# An antibody Fv against a Pedobacter helix-turn-helix transcriptional regulator

The target was a helix-turn-helix transcriptional regulator from Pedobacter, or possibly one domain of it: MKKEAGIVIKAIRLRLGYKQEYVAQKINISASLLGHIENGRVGLDIDKLYLLANLYHVLPRNILEIAIELYKNKTEDGLDRAISYITTK

The starting Fv, with heavy (HC) and light (LC) chains each numbered sequentially, was: VH: EVQLVESGGGLVQPGGSLRLSCATSGFTFSDYTMSWVRQPPGKALEWLGFIRSKENGETTEYSASVKGRFSISRDNSQSILYLQMNTLRAEDSATYYCAREFSFSNGIAYWGQGTSVTVSS VL: DIVMTQSPSSLAVSAGEKVTMSCKSSQSLFDEDDGTNYLAWYQQKPGQSPKLLIYWASTRHSGVPDRFTGSGSGTDFTLTINGVQAEDLAVYYCKQYYSLYTFGGGTKLELK

Co-folded model of the target and the binder:
Amino acid sequence: MKKEAGIVIKAIRLRLGYKQEYVAQKINISASLLGHIENGRVGLDIDKLYLLANLYHVLPRNILEIAIELYKNKTEDGLDRAISYITTK
Amino acid sequence: EVQLVESGGGLVQPGGSLRLSCATSGFTFSDYTMSWVRQPPGKALEWLGFIRSKENGETTEYSASVKGRFSISRDNSQSILYLQMNTLRAEDSATYYCAREFSFSNGIAYWGQGTSVTVSS
Amino acid sequence: DIVMTQSPSSLAVSAGEKVTMSCKSSQSLFDEDDGTNYLAWYQQKPGQSPKLLIYWASTRHSGVPDRFTGSGSGTDFTLTINGVQAEDLAVYYCKQYYSLYTFGGGTKLELK
């Protein structure tokens, strides 16, 4: 699941147009650590999930739901729409 | 299910024109950047151009090899992508693919089956 | 214009072997602002349309087997197949999408 969580938070950040360094500073981690989390090399913990969700103005459960669907369905089809939906509210 | 079906290929003389169509289904067509890619027999893939989504203004970009001769358009109401090819040359003979991009990754994940174009006198 | 160079142009290996192929770009594909290498790998089996294998240089597209690994950054990229299978017979293309799109010349993989 850490691969799928990394894909989802990276896709949201790119959708919102945020720089990796900016997000890392806002949640008080290094840009290198954020990169490892986004690449799935380091797991996304609950505290960082909460901070990222707040920064991105989305619900933490929505990030998890999209990551779970990606993991279960083994396809990125529909991922763009799901991310667009949760980031425009 | 995502489907992309190219049509309009065939035999054409040098200097001629041809319009290819790509009928799409299984996704909201207007939300996606769409590309055309060609492959001459036994040769490498060559990207030709793309047309951006409705949200991004439907602007086009082209490779240097076809700029000025080819134009890409889309009909969002019918979910059809077009490639207009003018001033055709023998080196334009290829299989032509339409392709849908992911907006978050700009990867081309869905390709049509291709339509064959032969430019011969 | 970004030039993409793949090597080798072809190779033949036995089933179960490890295969490594190279893709080099004339310019860096790494965007420091978004932390991303804009490099993708595609597989094209005989008589078929290409299929996406890897995007962001190292992220496997869903459904792609774990034996496919993308690595590298900047100008030098590698696709590795760990334990080649008969179904992996294909031509493999890299594509840059940092500035417009450019495909490499391809690497043909054959089984002995």

Every structure and binding outcome here was predicted by computation, and none was measured.

## The CDR-H3 tip and the light-chain loops

The first mutant combined HC Phe104→Pro with LC Tyr38→Thr. The phenylalanine had rested against target Ala11, Glu76, Leu79 and Asp80, with a backbone hydrogen bond to Asp80, while the tyrosine grazed target Leu14. Benchmarked against the starting design, the first incumbent, the mutant ranked far lower for predicted binding. No reliable complex emerged. Proline lacks both an aromatic ring and a backbone NH, so it plausibly cost packing and hydrogen bonding together.

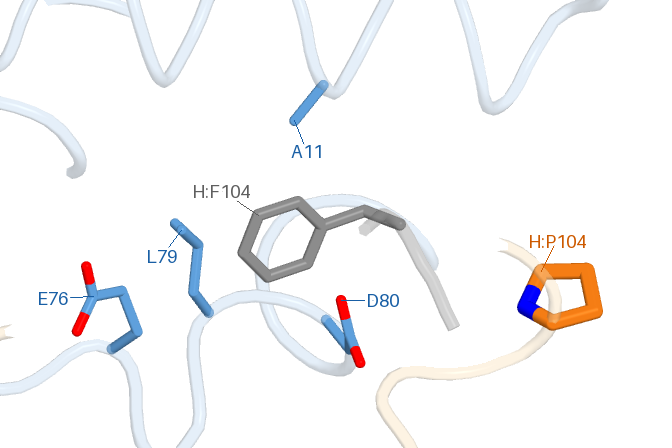
HC Phe104→Pro overlaid on the earlier pose, with the old side chain gray, the new one orange, and target Ala11, Glu76, Leu79 and Asp80 blue. Each close-up shows one of several predicted models, with close polar atoms joined by dashes; the text counts only contacts that most of the models share.

LC Asp33→Glu came with LC Ser62→Asp. The aspartate had a salt bridge to target Lys19 and a backbone bond to Gln20; the serine touched target Lys74 and hydrogen-bonded to Thr75 and Glu76. Introduced into the binder, the pair compromised predicted affinity. The binding geometry was uncertain, but a new carboxylate beside target Glu76 may have been repelled.

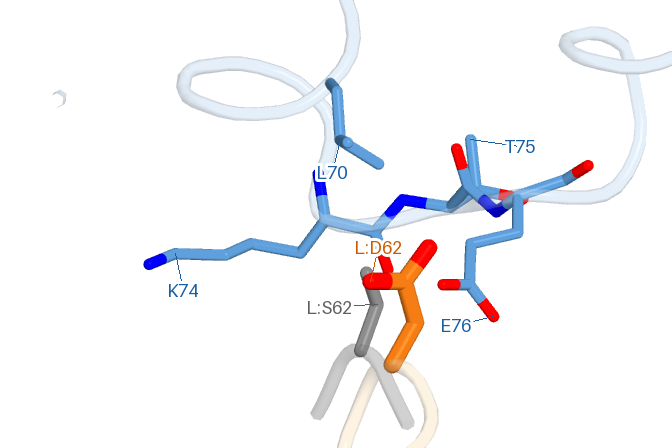
LC Ser62→Asp beside target Leu70, Lys74, Thr75 and Glu76.

HC Phe102→Tyr and LC Phe30→Tyr added hydroxyls to two rings, the first lying against target Glu76 and the second lacking a steady contact. For this mutant, predicted affinity improved, and it became the incumbent. HC Tyr102 kept its packing, LC Tyr30 brushed target Gln20, and LC Ser62 lost its bond to the target Thr75 backbone. Hydroxyls may suit these polar surroundings, though the contacts hardly explained the gain.

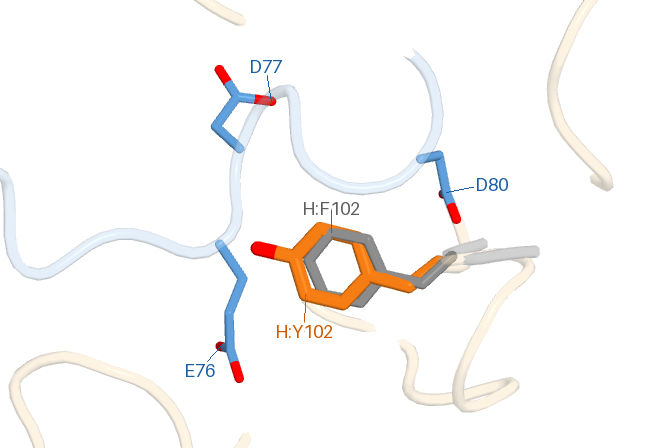
HC Phe102→Tyr beside target Glu76, Asp77 and Asp80.

HC Ser103→Ala and LC Tyr55→Arg replaced hydrogen-bond partners of target Asp80 and Glu76, respectively. Relative to the incumbent, they made the Fv a far poorer predicted binder. It could not be placed with confidence. Alanine has no hydroxyl to offer, and arginine, despite its complementary charge, may have fitted badly where a flat ring had packed.

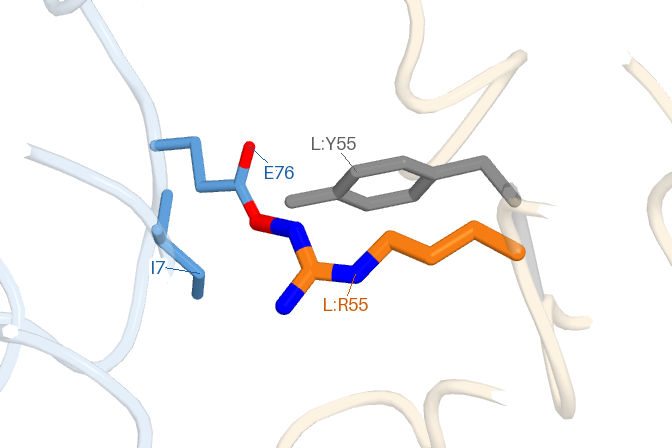
LC Tyr55→Arg near target Ile7 and Glu76.

In CDR-L1, LC Tyr30→Trp enlarged the ring near target Gln20, and LC Asp34→Ser shortened a residue that lay against target Leu14 and bonded through its backbone to Arg13. The predicted effect on binding was a large impairment. No dependable pose showed why; either mutation might have reshaped the loop.

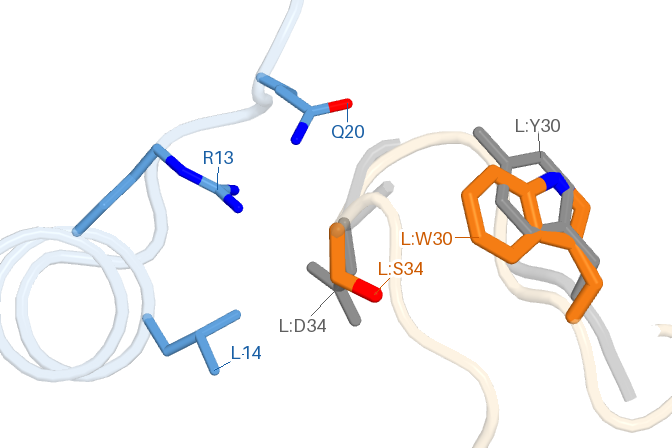
LC Asp34→Ser and LC Tyr30→Trp with target Arg13, Leu14 and Gln20.

## The target's acidic loop and the Lys19 region

HC Tyr102→Lys and HC Tyr110→Trp changed the rings resting on target Glu76 and Asp77, respectively. The mutant ranked about level with the incumbent for predicted binding and was not kept. The lysine formed a salt bridge with target Glu76 and the tryptophan still covered Asp77, but HC Phe104 lost its Glu76 packing and its backbone bond to Asp80. Gains and losses may have cancelled.

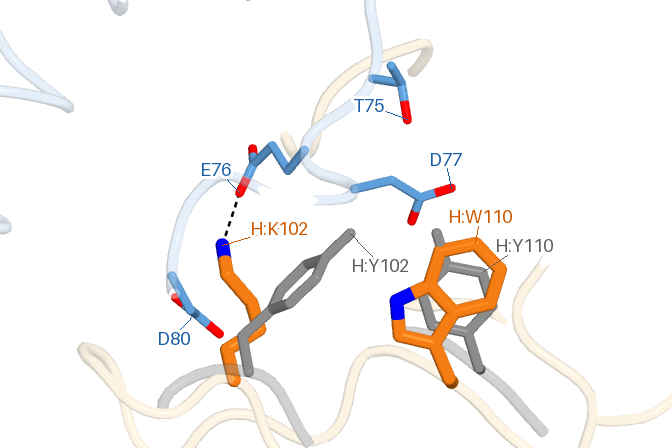
HC Tyr102→Lys and HC Tyr110→Trp with target Thr75, Glu76, Asp77 and Asp80.

LC Asp33→Trp replaced the salt-bridge partner of target Lys19, while LC Ser62→His put a ring where serine had met target Lys74, Thr75 and Glu76. Once introduced, they severely compromised predicted affinity. The complex was poorly defined, with the lost charge pair and added bulk both plausible causes.

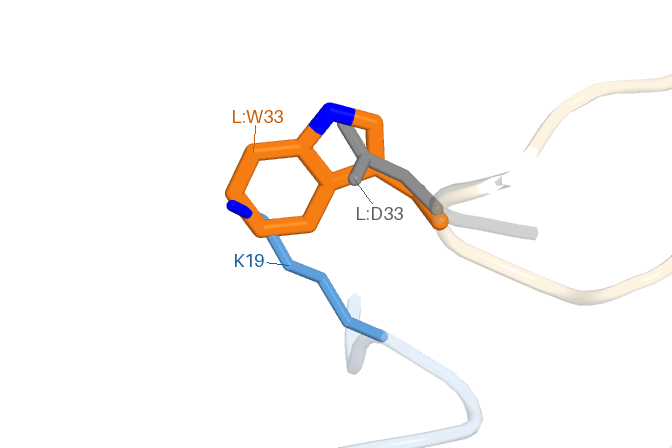
LC Asp33→Trp overlaid on the earlier pose beside target Lys19.

The next mutant carried HC Tyr110→Pro, LC Asp34→Tyr and LC Tyr55→His. On the target, the first site had contacted Asp77, the second Arg13 and Leu14, and the third Glu76. Its computed affinity declined sharply. No convincing pose was found, perhaps because three separate contact patches were disturbed at once.

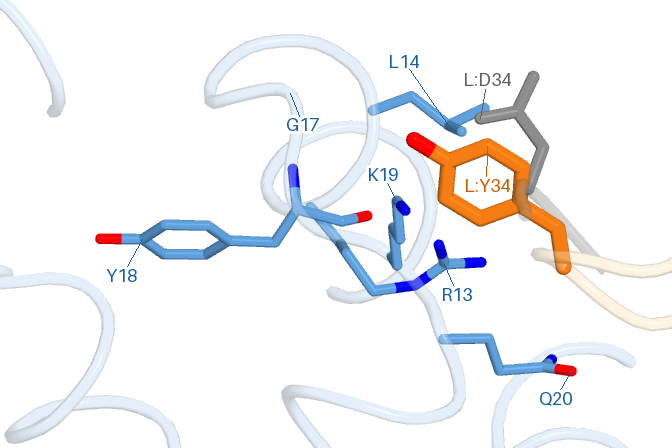
LC Asp34→Tyr overlaid on the earlier pose near target Arg13, Leu14, Lys19 and Gln20.

## The helix face at target Lys10 and Leu14

HC Gly107→Val, LC Thr36→Val and LC His61→Ala came together. The glycine had no steady contact, the threonine hydrogen-bonded to target Lys10, and the histidine to target Glu76. Relative to the incumbent, the trio made a better predicted binder and was carried forward.

LC Val36 now leaned on target Leu14, LC Ala61 only skimmed Glu76, and HC Val107 still had no steady partner. Elsewhere, HC Arg100 gained a salt bridge to target Asp80 and LC Trp56 reached Ala11, while LC Arg60 lost its backbone bond to Lys3. Nonpolar packing and the new charge pair may have outweighed the lost hydrogen bonds, although no single mutation could be credited.

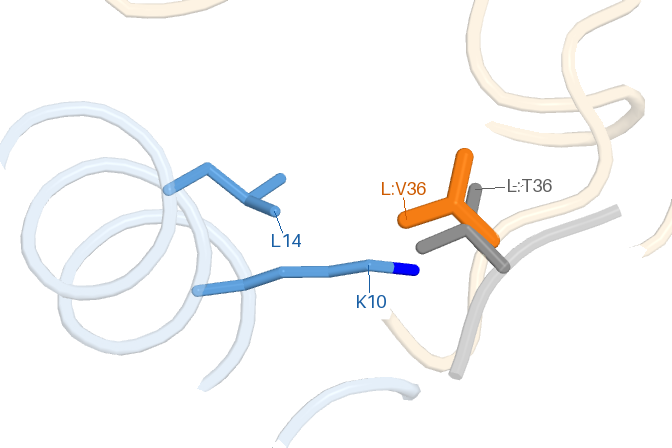
LC Thr36→Val beside target Lys10 and Leu14.

HC Tyr102→Phe, HC Phe104→Leu and LC Gly35→Asn followed. The tyrosine had touched target Glu76 and Asp80, the phenylalanine sat among target Ala11, Arg15, Leu79, Asp80 and Ile83, and the glycine backbone bonded to target Lys10. The forecast for binding was a severe impairment. No trustworthy complex resulted. Since phenylalanine at HC 102 had supported a pose in the starting design, an underfilled pocket or a strained glycine site seemed likelier causes.

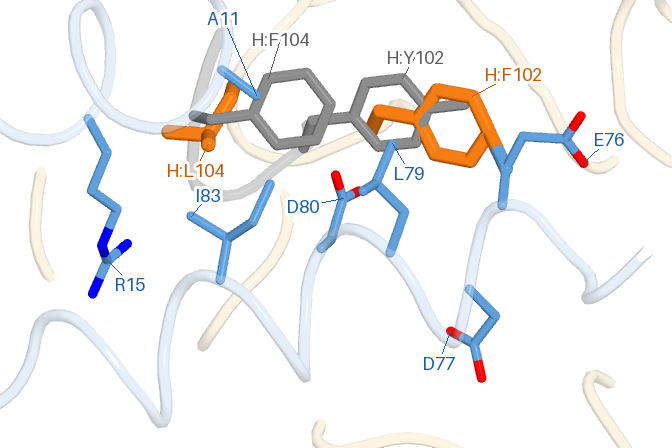
HC Phe104→Leu and HC Tyr102→Phe among target Ala11, Arg15, Glu76, Leu79, Asp80 and Ile83.

LC Tyr38→Val and LC Trp56→His shrank two aromatics. The tyrosine had no steady contact, whereas the tryptophan covered target Lys10, Ala11 and Leu14. Benchmarked against the incumbent, the mutant ranked far lower for modelled binding. Its placement was unresolved, but histidine was probably too small and polar to cover the same helix surface.

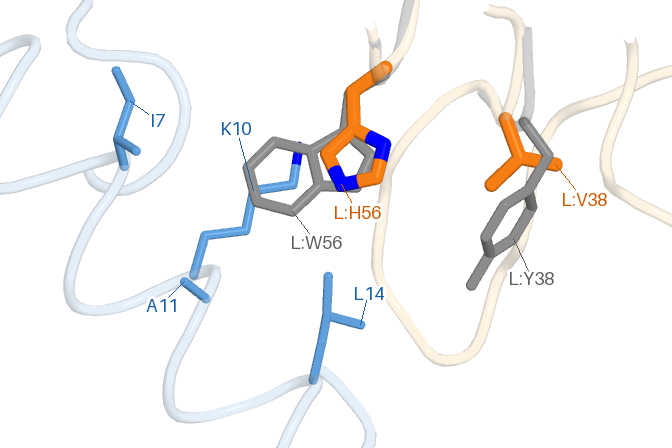
LC Trp56→His and LC Tyr38→Val overlaid on the earlier pose with target Ile7, Lys10, Ala11 and Leu14.

## Around CDR-L2 and the heavy-chain edge

HC Glu55→Ile replaced the salt-bridge partner of target Arg15, and LC Ala61→Asp changed a residue just touching target Glu76. Introduced together, they compromised predicted affinity. The isoleucine found no steady partner, the aspartate pressed against Glu76, and LC Val36 lost target Leu14. Repulsion and lost contacts apparently outweighed new hydrogen bonds from HC Gly26 to target Arg81 and from HC Tyr32 to target Asp80.

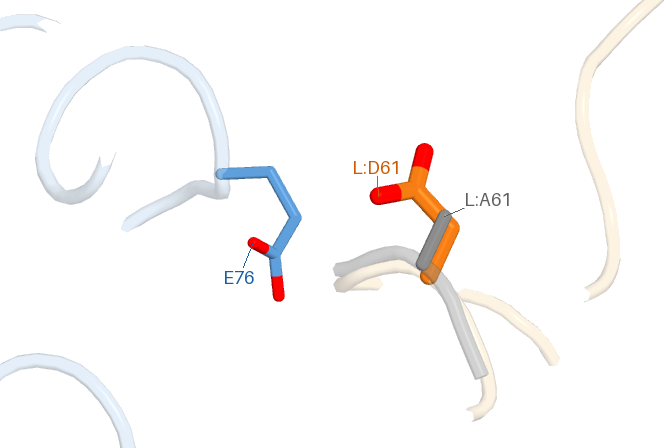
LC Ala61→Asp beside target Glu76.

LC Tyr55→Ser was paired with LC Thr59→Phe. By now this framework tyrosine only grazed target Ile7 and Leu79, while the threonine sat against Ile7. For this mutant, predicted affinity fell steeply. No clear binding mode remained; serine may have left a cavity, or phenylalanine crowded the helix.

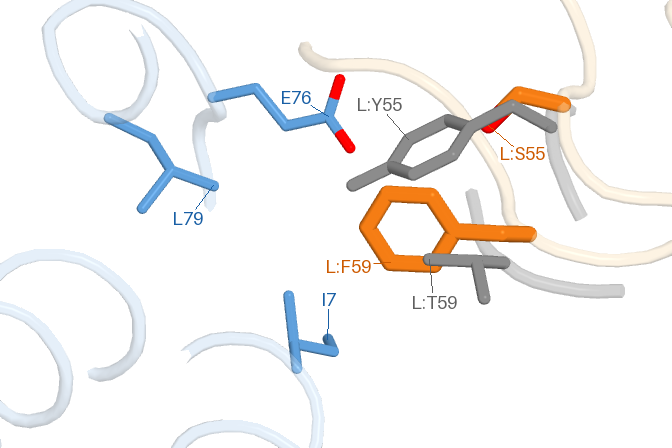
LC Thr59→Phe and LC Tyr55→Ser with target Ile7, Glu76 and Leu79.

HC Tyr32→Ala removed a ring lightly touching target Asp80 and Ser84, and LC Tyr55→Val removed the one near target Ile7 and Leu79. Relative to the incumbent, they made a much poorer predicted binder. The pose was uncertain. Such faint contacts explained little, but every mutant lacking LC Tyr55 had fared badly, suggesting that it supported neighbouring loops.

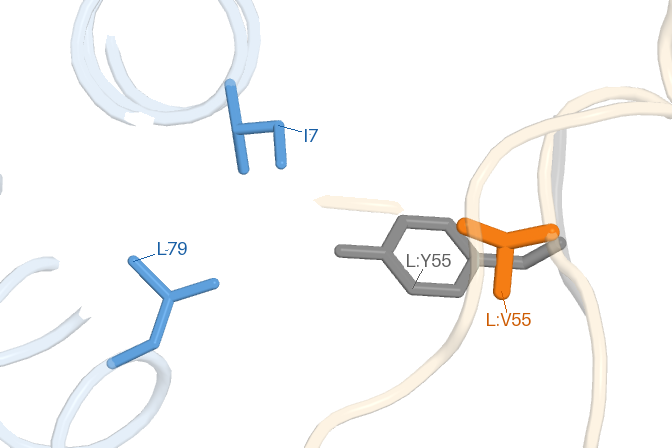
LC Tyr55→Val overlaid on the earlier pose near target Ile7 and Leu79.

## CDR-L1 and the surroundings of target Asp80

HC Tyr110→Val replaced a ring that packed against and hydrogen-bonded to target Asp77, while LC Gly35→Pro altered the backbone bonded to target Lys10. The expected result for binding was a large impairment. No pose was reliable. Proline may have forbidden a conformation open to glycine, and valine probably lacked the tyrosine's reach.

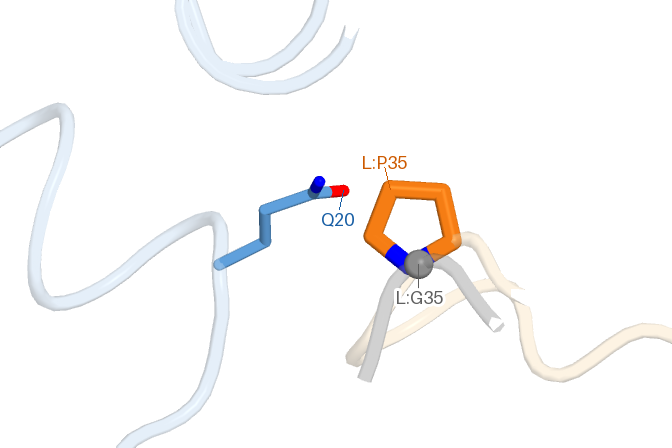
LC Gly35→Pro overlaid on the earlier pose near target Gln20.

HC Tyr32→Ile changed the ring skimming target Asp80 and Ser84, and LC Leu29→Val shortened a residue with no steady target contact. Benchmarked against the incumbent, the mutant ranked higher for predicted binding and replaced it. Neither new residue steadily touched the target, but HC Tyr110 gained packing and a hydrogen bond with target Asp80, while LC Ser62 lost its packing with Thr75. The benefit was presumably indirect, through a small shift of the loops.

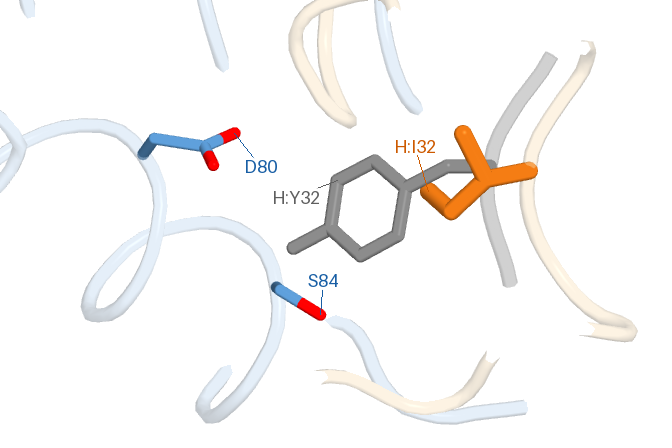
HC Tyr32→Ile near target Asp80 and Ser84.

LC Gly35→Leu and LC Trp56→Tyr changed the glycine bonded to target Lys10 and the ring spanning target Lys10, Ala11 and Leu14. In the binder, they greatly compromised computed affinity. The Fv found no well-defined position. As in earlier mutants, a side chain at the glycine site or a smaller ring on the helix could have been responsible.

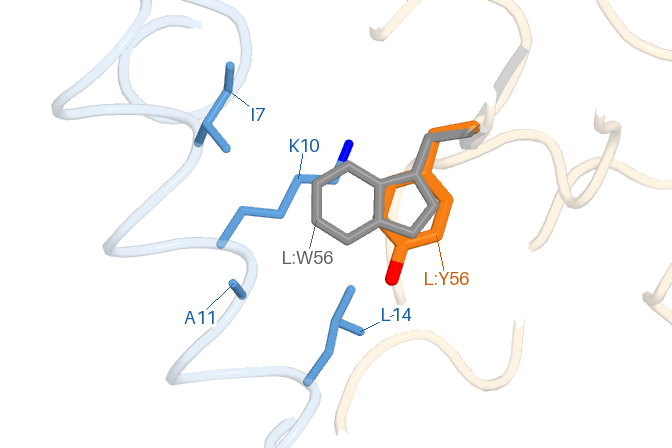
LC Trp56→Tyr overlaid on the earlier pose with target Ile7, Lys10, Ala11 and Leu14.

HC Tyr110→Leu came with LC Val36→Ile and LC Arg60→Lys. The tyrosine had engaged target Asp77 and Asp80, the valine touched target Leu14, and the arginine lay near the like-charged target Lys3. For this mutant, predicted affinity declined.

The isoleucine reached both Lys10 and Leu14 on the target, and the new lysine made a backbone bond to Lys3, but the leucine had no steady contact. CDR-H3 gained contacts with target Glu76 and Asp77 while losing some with Asp80 and Ile83. The tyrosine may therefore have helped hold that loop against the target helix.

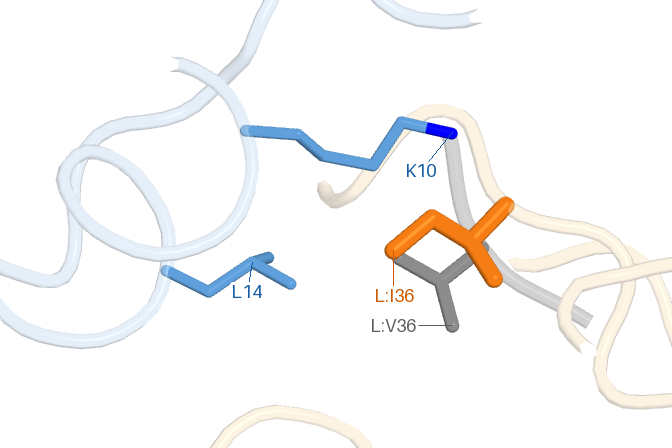
LC Val36→Ile beside target Lys10 and Leu14.

## The whole interface

The best design carried HC Tyr32→Ile, Phe102→Tyr and Gly107→Val, together with LC Leu29→Val, Phe30→Tyr, Thr36→Val and His61→Ala. It ranked far above the start for predicted binding, and its interface was modelled with confidence.

Its sequence was: VH: EVQLVESGGGLVQPGGSLRLSCATSGFTFSDITMSWVRQPPGKALEWLGFIRSKENGETTEYSASVKGRFSISRDNSQSILYLQMNTLRAEDSATYYCAREYSFSNVIAYWGQGTSVTVSS VL: DIVMTQSPSSLAVSAGEKVTMSCKSSQSVYDEDDGVNYLAWYQQKPGQSPKLLIYWASTRASGVPDRFTGSGSGTDFTLTINGVQAEDLAVYYCKQYYSLYTFGGGTKLELK

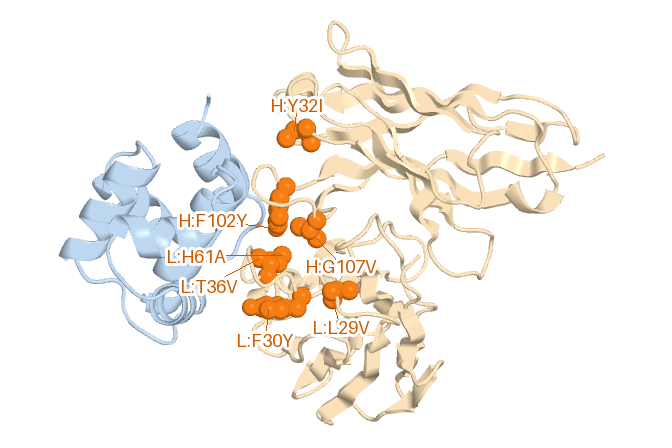
The final complex, with the target pale blue, the binder pale orange and side chains that differ from the start as orange spheres.

Because mutations always came in groups, preferences at single positions remained inferences. The predictions favored a CDR-H3 gathered around target Asp80, with a positive charge at HC 100, tyrosine at HC 102, a small hydroxyl at HC 103 and an aromatic at HC 110. They also favored phenylalanine at HC 104, reaching target Ala11, Leu79 and Ile83.

On the target helix from Ile7 to Leu14, they favored the broad ring of LC Trp56, a branched nonpolar residue at LC 36 and the compact LC Thr59. The better designs also kept LC Asp33 and Asp34 near target Lys19, glycine at LC 35, tyrosine at LC 55 and a small serine at LC 62. The predictions disfavored mutants that put proline in the contact loops, shrank the central aromatics, added bulk at LC 33 to 35, or placed acidic side chains beside target Glu76.